The target is a bacterial type II toxin of the RelE/ParE family: MSLFTVLFTRSAKKDIDKLDSITKKRLKKKLEIYSQDPLPYSKKLVNSKVGEYRWRIGNHRVVFDLDQDKKQIVVLRI

The starting binder was an antibody Fv with a heavy and a light chain: VH: EVQLVESGGGLVQPGKSLKLSCEASGFTFSKYGMHWVRQAPGRGLESVAYIFSDGKSKKYADAVKGRFTVSRDNAKNLLFLQMNILKSEDTAMYYCARFHAPLDYWGQGTMVTVSS VL: DIQMTQSPSSLPASLGDRVTINCQASQDILFLLNWYQQKPGKAPKLLIYYTKHLADGVPSRFSGSGSGRDSSFTISSLESEDIGSYYCQQGMVLPFTFGPGTKLEIK

The site centred on a target strand running from T5 to F8, with L3 and F4 just ahead of it. Nearby lay a helical surface bearing K13, I16, K24, K28, L31 and E32, and a loop bearing D69 and K70. At the start, the light chain covered the helices and shared the strand with the heavy chain, which also reached K70. Residues are numbered sequentially along each chain, not by an antibody scheme. All structures and changes in binding described here were computed, and none was measured.

The first variant, light H53N in CDR-L2, was predicted to be neutral. The histidine had no steady target contact, and the asparagine only grazed target L3. Exchanging polar side chains at the rim seemed to matter little, and the starting design stayed.

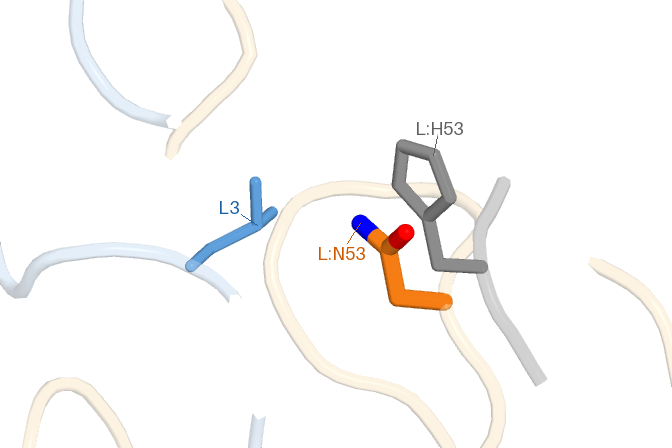
Light H53N near target L3, with the old side chain in gray, the new one in orange and the target in blue. In every panel, a dashed line is a polar contact in that particular model; the text follows the consensus of the predictions, so the two can differ.

With light F31Y and light M92Y together, the modelled interaction got weaker. Light F31 had lain against target K28, L31 and E32. Light M92 had packed on target F8, K13 and I16 while forming a backbone-to-backbone hydrogen bond with F8. The variant could not be placed reliably on the target, so either tyrosine might have been responsible, and neither was kept.

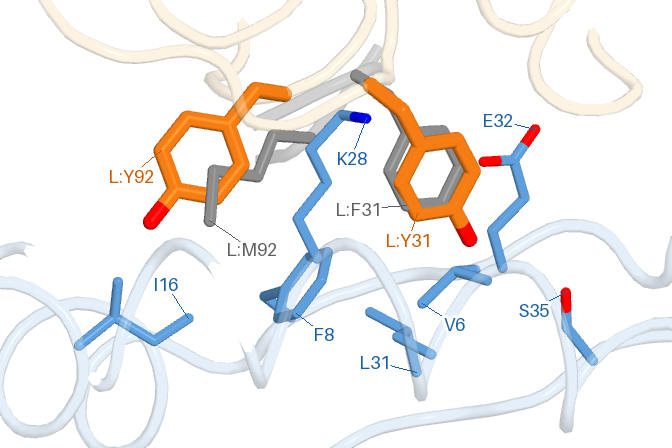
Light F31Y and M92Y with target V6, F8, I16, K28, L31, E32 and S35.

The pair heavy K31R and light V93R was predicted to be strongly deleterious. Heavy K31 had only brushed target D69 and K70, while light V93 had rested against target K13. No dependable complex emerged, and both swaps were dropped. An arginine beside K13 could bring crowding and charge repulsion, but that swap was not tested alone.

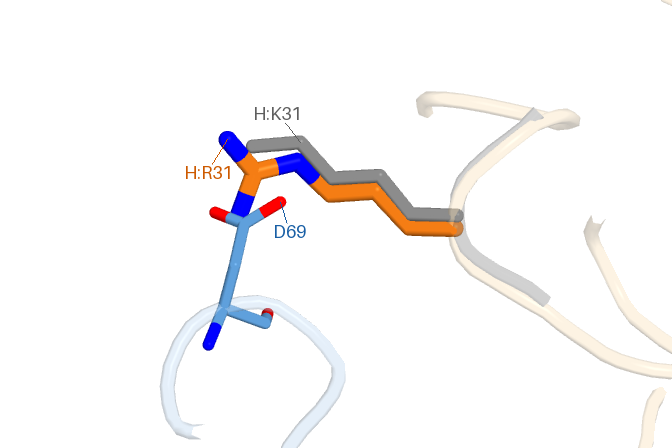
Heavy K31R near target D69, with the variant laid onto the earlier design's pose.

Heavy P102G, in CDR-H3, was predicted to bind more tightly and became the best design so far. Neither residue had a steady target contact, so the effect was probably indirect: proline restricts the backbone, whereas glycine may have let the loop settle differently. Heavy H100 now packed on target L3, and target E32 gained a salt bridge from light K52 and a hydrogen bond from light H53. In exchange, heavy A101 stopped packing on target T5, light L94 left target L7, and light M92 lost its backbone bond to F8.

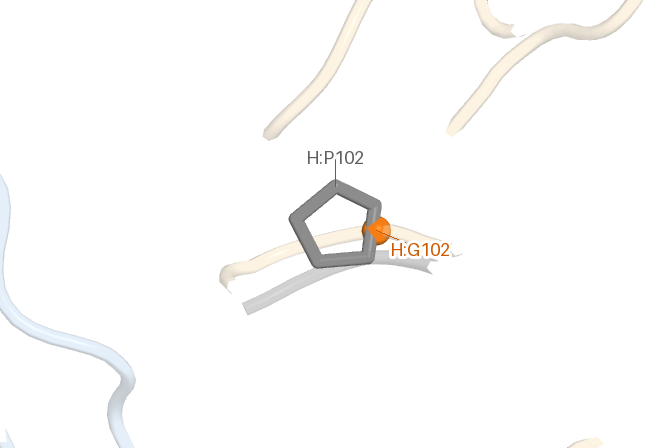
Heavy P102G, with no target residue close enough to be drawn.

The framework swap light Y49F left predicted binding about the same. Both rings packed on target L3, suggesting that this contact did not need the hydroxyl. The bonds from light K52 and H53 to target E32 disappeared without evident cost. The swap was not carried forward.

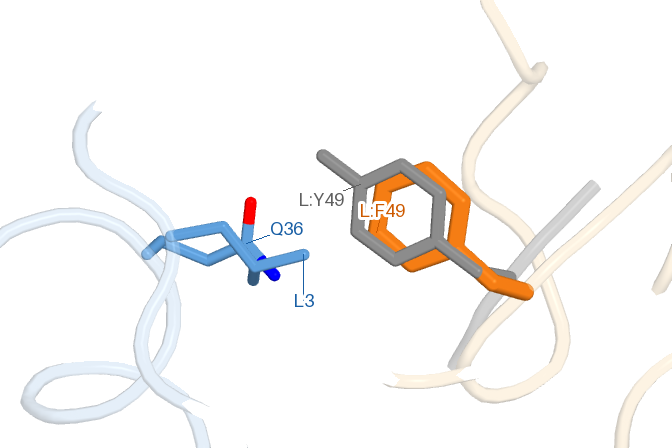
Light Y49F with target L3 and Q36.

Combining heavy F99Q with light F31K gave a variant predicted to bind far more weakly, and it was discarded. Heavy F99 had covered target T5 and L7, and light F31 had covered target K28, L31 and E32. The variant had no trustworthy pose. Two hydrophobic rings had given way to polar side chains, one bringing a positive charge near K28, though their separate costs remained unknown.

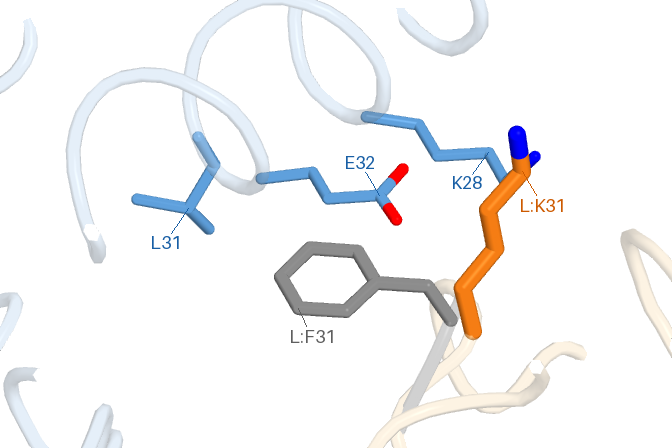
Light F31K with target K28, L31 and E32, the variant laid onto the earlier design's pose.

Heavy A101G with light L32S was predicted to be deleterious. The glycine kept the backbone hydrogen bond to target T5 but lost the alanine's packing on L3. The serine gave up the leucine's packing on target F8 and only skimmed V6. Heavy H100 also let go of L3. Gains elsewhere, including a salt bridge from light D1 to target R10, apparently did not make up for the lost nonpolar contact, and the pair was set aside.

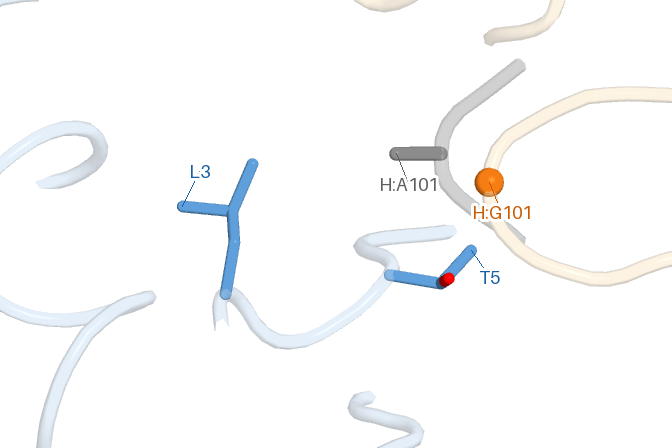
Heavy A101G with target L3 and T5.

Light D28N, in CDR-L1, made no appreciable difference to predicted binding and was not kept. The asparagine preserved the backbone hydrogen bond to target K13 but, being uncharged, lost the salt bridge to K24. Hydrogen bonds from light H53 to target E32 and from light S67 to target K28 also went. Such polar contacts may contribute little when water can take their place.

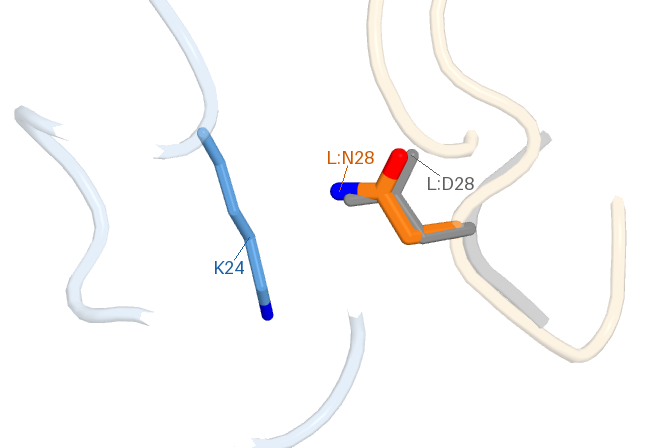
Light D28N near target K24.

When light G91R and light F96E were made together in CDR-L3, the modelled interaction got weaker. The arginine formed a hydrogen bond to the backbone of target V6, which the glycine had only grazed. The phenylalanine had lightly touched target L7, and the glutamate held no steady contact. Heavy F99 also came off L7, and heavy H100 and A101 stopped packing on L3. Two new charges beside a largely nonpolar strand may have cost more than the added bonds returned. Neither swap was retained.

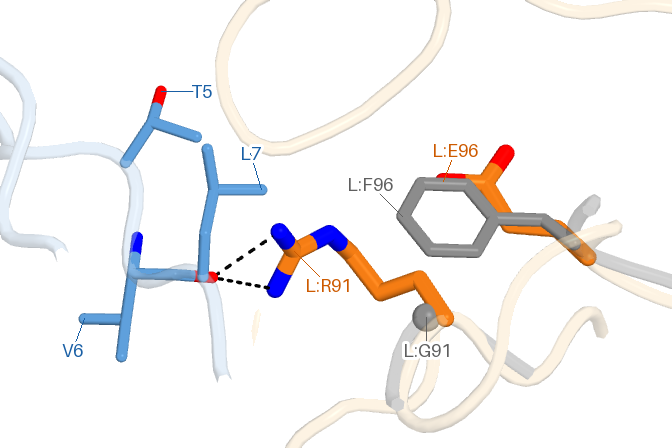
Light G91R and F96E with target T5, V6 and L7.

A variant carrying light D28Q and light Y50M was predicted to bind much more weakly and was dropped. Light D28 had bonded to target K13 and K24, while light Y50 had packed on target L3 and hydrogen-bonded to the backbone of V6. The new complex could not be modelled with confidence. Methionine cannot replace the tyrosine's hydroxyl, and D28N had already been tolerated, so Y50M was the likelier cause, although the longer glutamine could also have contributed.

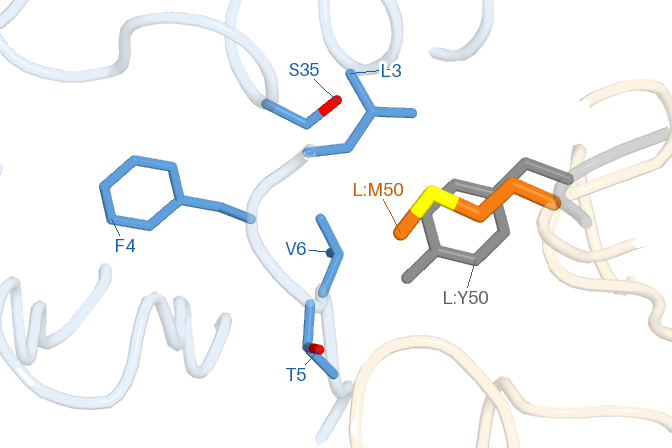
Light Y50M with target L3, F4, T5, V6 and S35.

Heavy F99L, in CDR-H3, was predicted to be beneficial and joined P102G in the best design so far. Like the phenylalanine, the leucine packed on target T5 and L7. Heavy F52 now reached L7 too, light L32 packed on target V6 and light Q27 on target K13, while heavy H100 lost its packing on L3 and light H53 its bond to E32. A smaller side chain that was still hydrophobic may have let the neighbouring loops fit more closely.

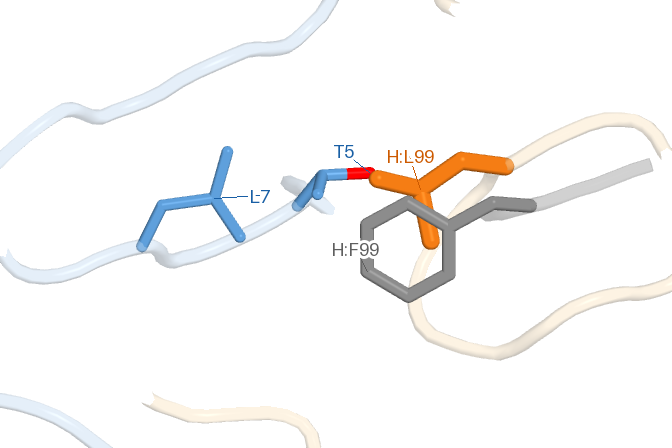
Heavy F99L with target T5 and L7.

For heavy D104N, also in CDR-H3, the prediction was neutral. Neither side chain made steady contact with the target, which probably explains why removing the charge mattered so little. The aspartate stayed.

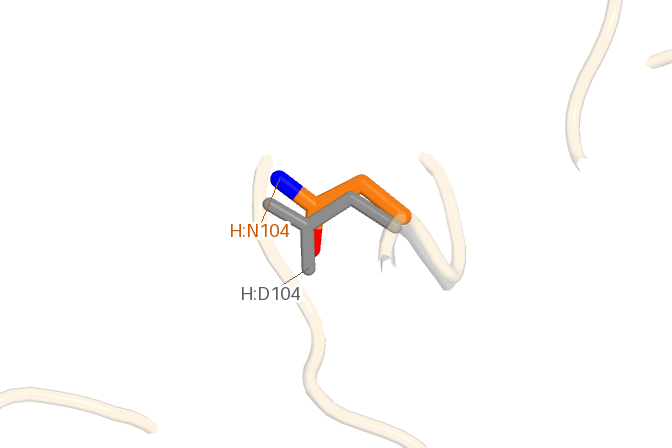
Heavy D104N, with no target residue near enough to be drawn.

With light F31Y alone, the modelled interaction was essentially unchanged, and the swap was not adopted. The tyrosine lay on target K28, L31 and E32 just as the phenylalanine had. Light Q27 gained a hydrogen bond to target K13, while light L32 lost its packing on V6 and light Y50 a bond to the F4 backbone. This pointed to M92Y as the trouble in the earlier pair, though the surrounding design had since changed.

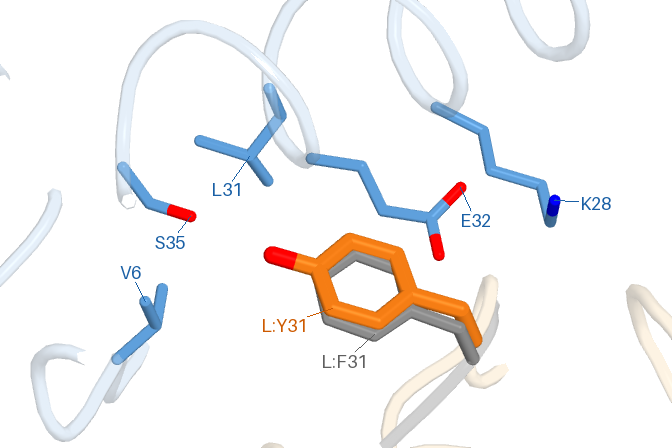
Light F31Y with target V6, K28, L31, E32 and S35.

Light I29V together with light H53N was predicted to bind more tightly, and both swaps entered the best design so far. Position 29 had no steady target contact before or after, and the new asparagine only brushed target Q36, so the contacts did not explain the gain. H53N alone had been neutral in the starting design, which hinted at a role for the valine, perhaps in shaping CDR-L1, but I29V was never isolated.

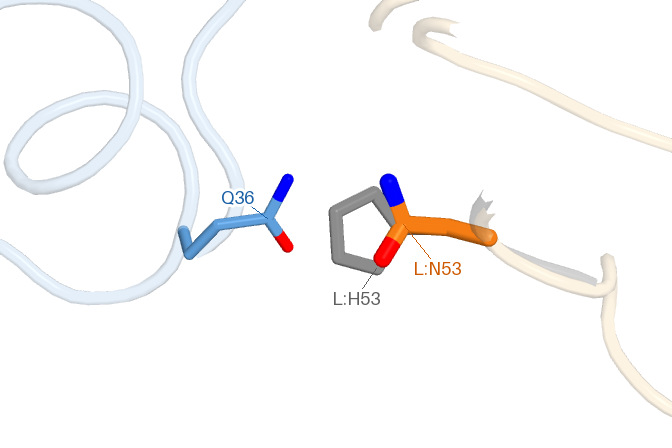
Light H53N near target Q36.

Light M92R, in CDR-L3, was predicted to be strongly deleterious and was not kept. The methionine had packed on target F8 and K13 and again held its backbone bond to F8. The variant bound in a different modelled pose, where the arginine merely grazed target S2, L3 and Q36. A positive charge between an aromatic ring and a lysine was probably incompatible with the original fit.

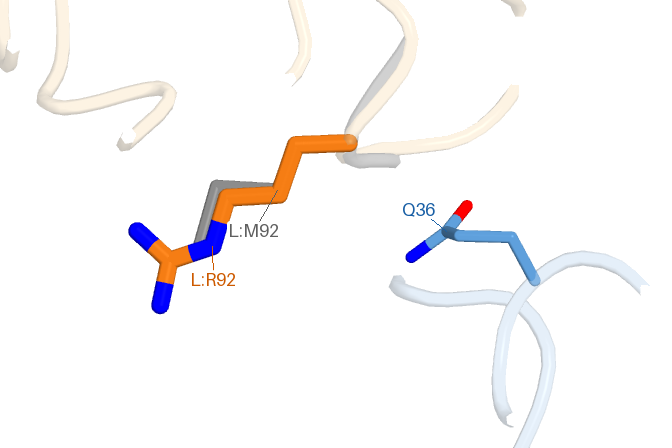
Light M92R near target Q36, with the old binder laid onto the new pose.

The best design overall carried heavy F99L and P102G with light I29V and H53N. It was predicted to bind far more tightly than the start, with a confidently modelled interface: VH: EVQLVESGGGLVQPGKSLKLSCEASGFTFSKYGMHWVRQAPGRGLESVAYIFSDGKSKKYADAVKGRFTVSRDNAKNLLFLQMNILKSEDTAMYYCARLHAGLDYWGQGTMVTVSS VL: DIQMTQSPSSLPASLGDRVTINCQASQDVLFLLNWYQQKPGKAPKLLIYYTKNLADGVPSRFSGSGSGRDSSFTISSLESEDIGSYYCQQGMVLPFTFGPGTKLEIK

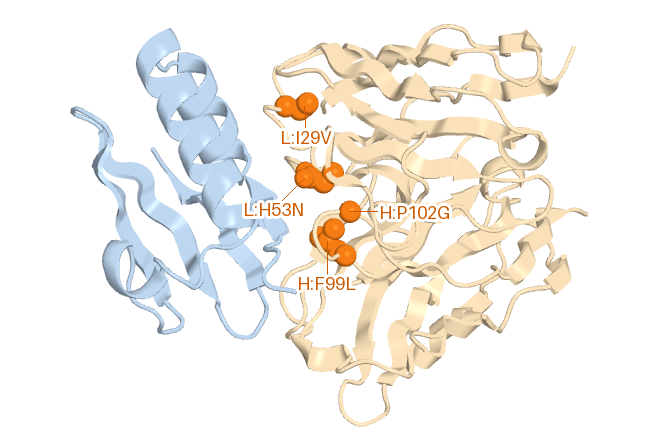
The whole final complex, with the target in pale blue, the binder in pale orange and the side chains that differ from the start as orange spheres.

For this target, the predictions favor hydrophobic cover along the stretch from L3 to F8, secured by hydrogen bonds to its backbone. On the heavy chain, that means leucine over phenylalanine at 99 against target T5, alanine at 101 against L3, and glycine over proline at 102. On the light chain, it means keeping L30, L32 and M92 around target F8, Y50 bonded to the F4 and V6 backbone, and L94 and F96 on L7. Either phenylalanine or tyrosine suits light 49 against target L3 and light 31 against K28, L31 and E32.

Salt bridges to target K24 and E32 appear more dispensable than this packing. The clearest thing to avoid is arginine at light 92. On the less certain evidence of paired swaps, the predictions also disfavor tyrosine there, new charges elsewhere in CDR-L3, loss of the light Y50 side chain, and small or polar replacements for the hydrophobic contacts.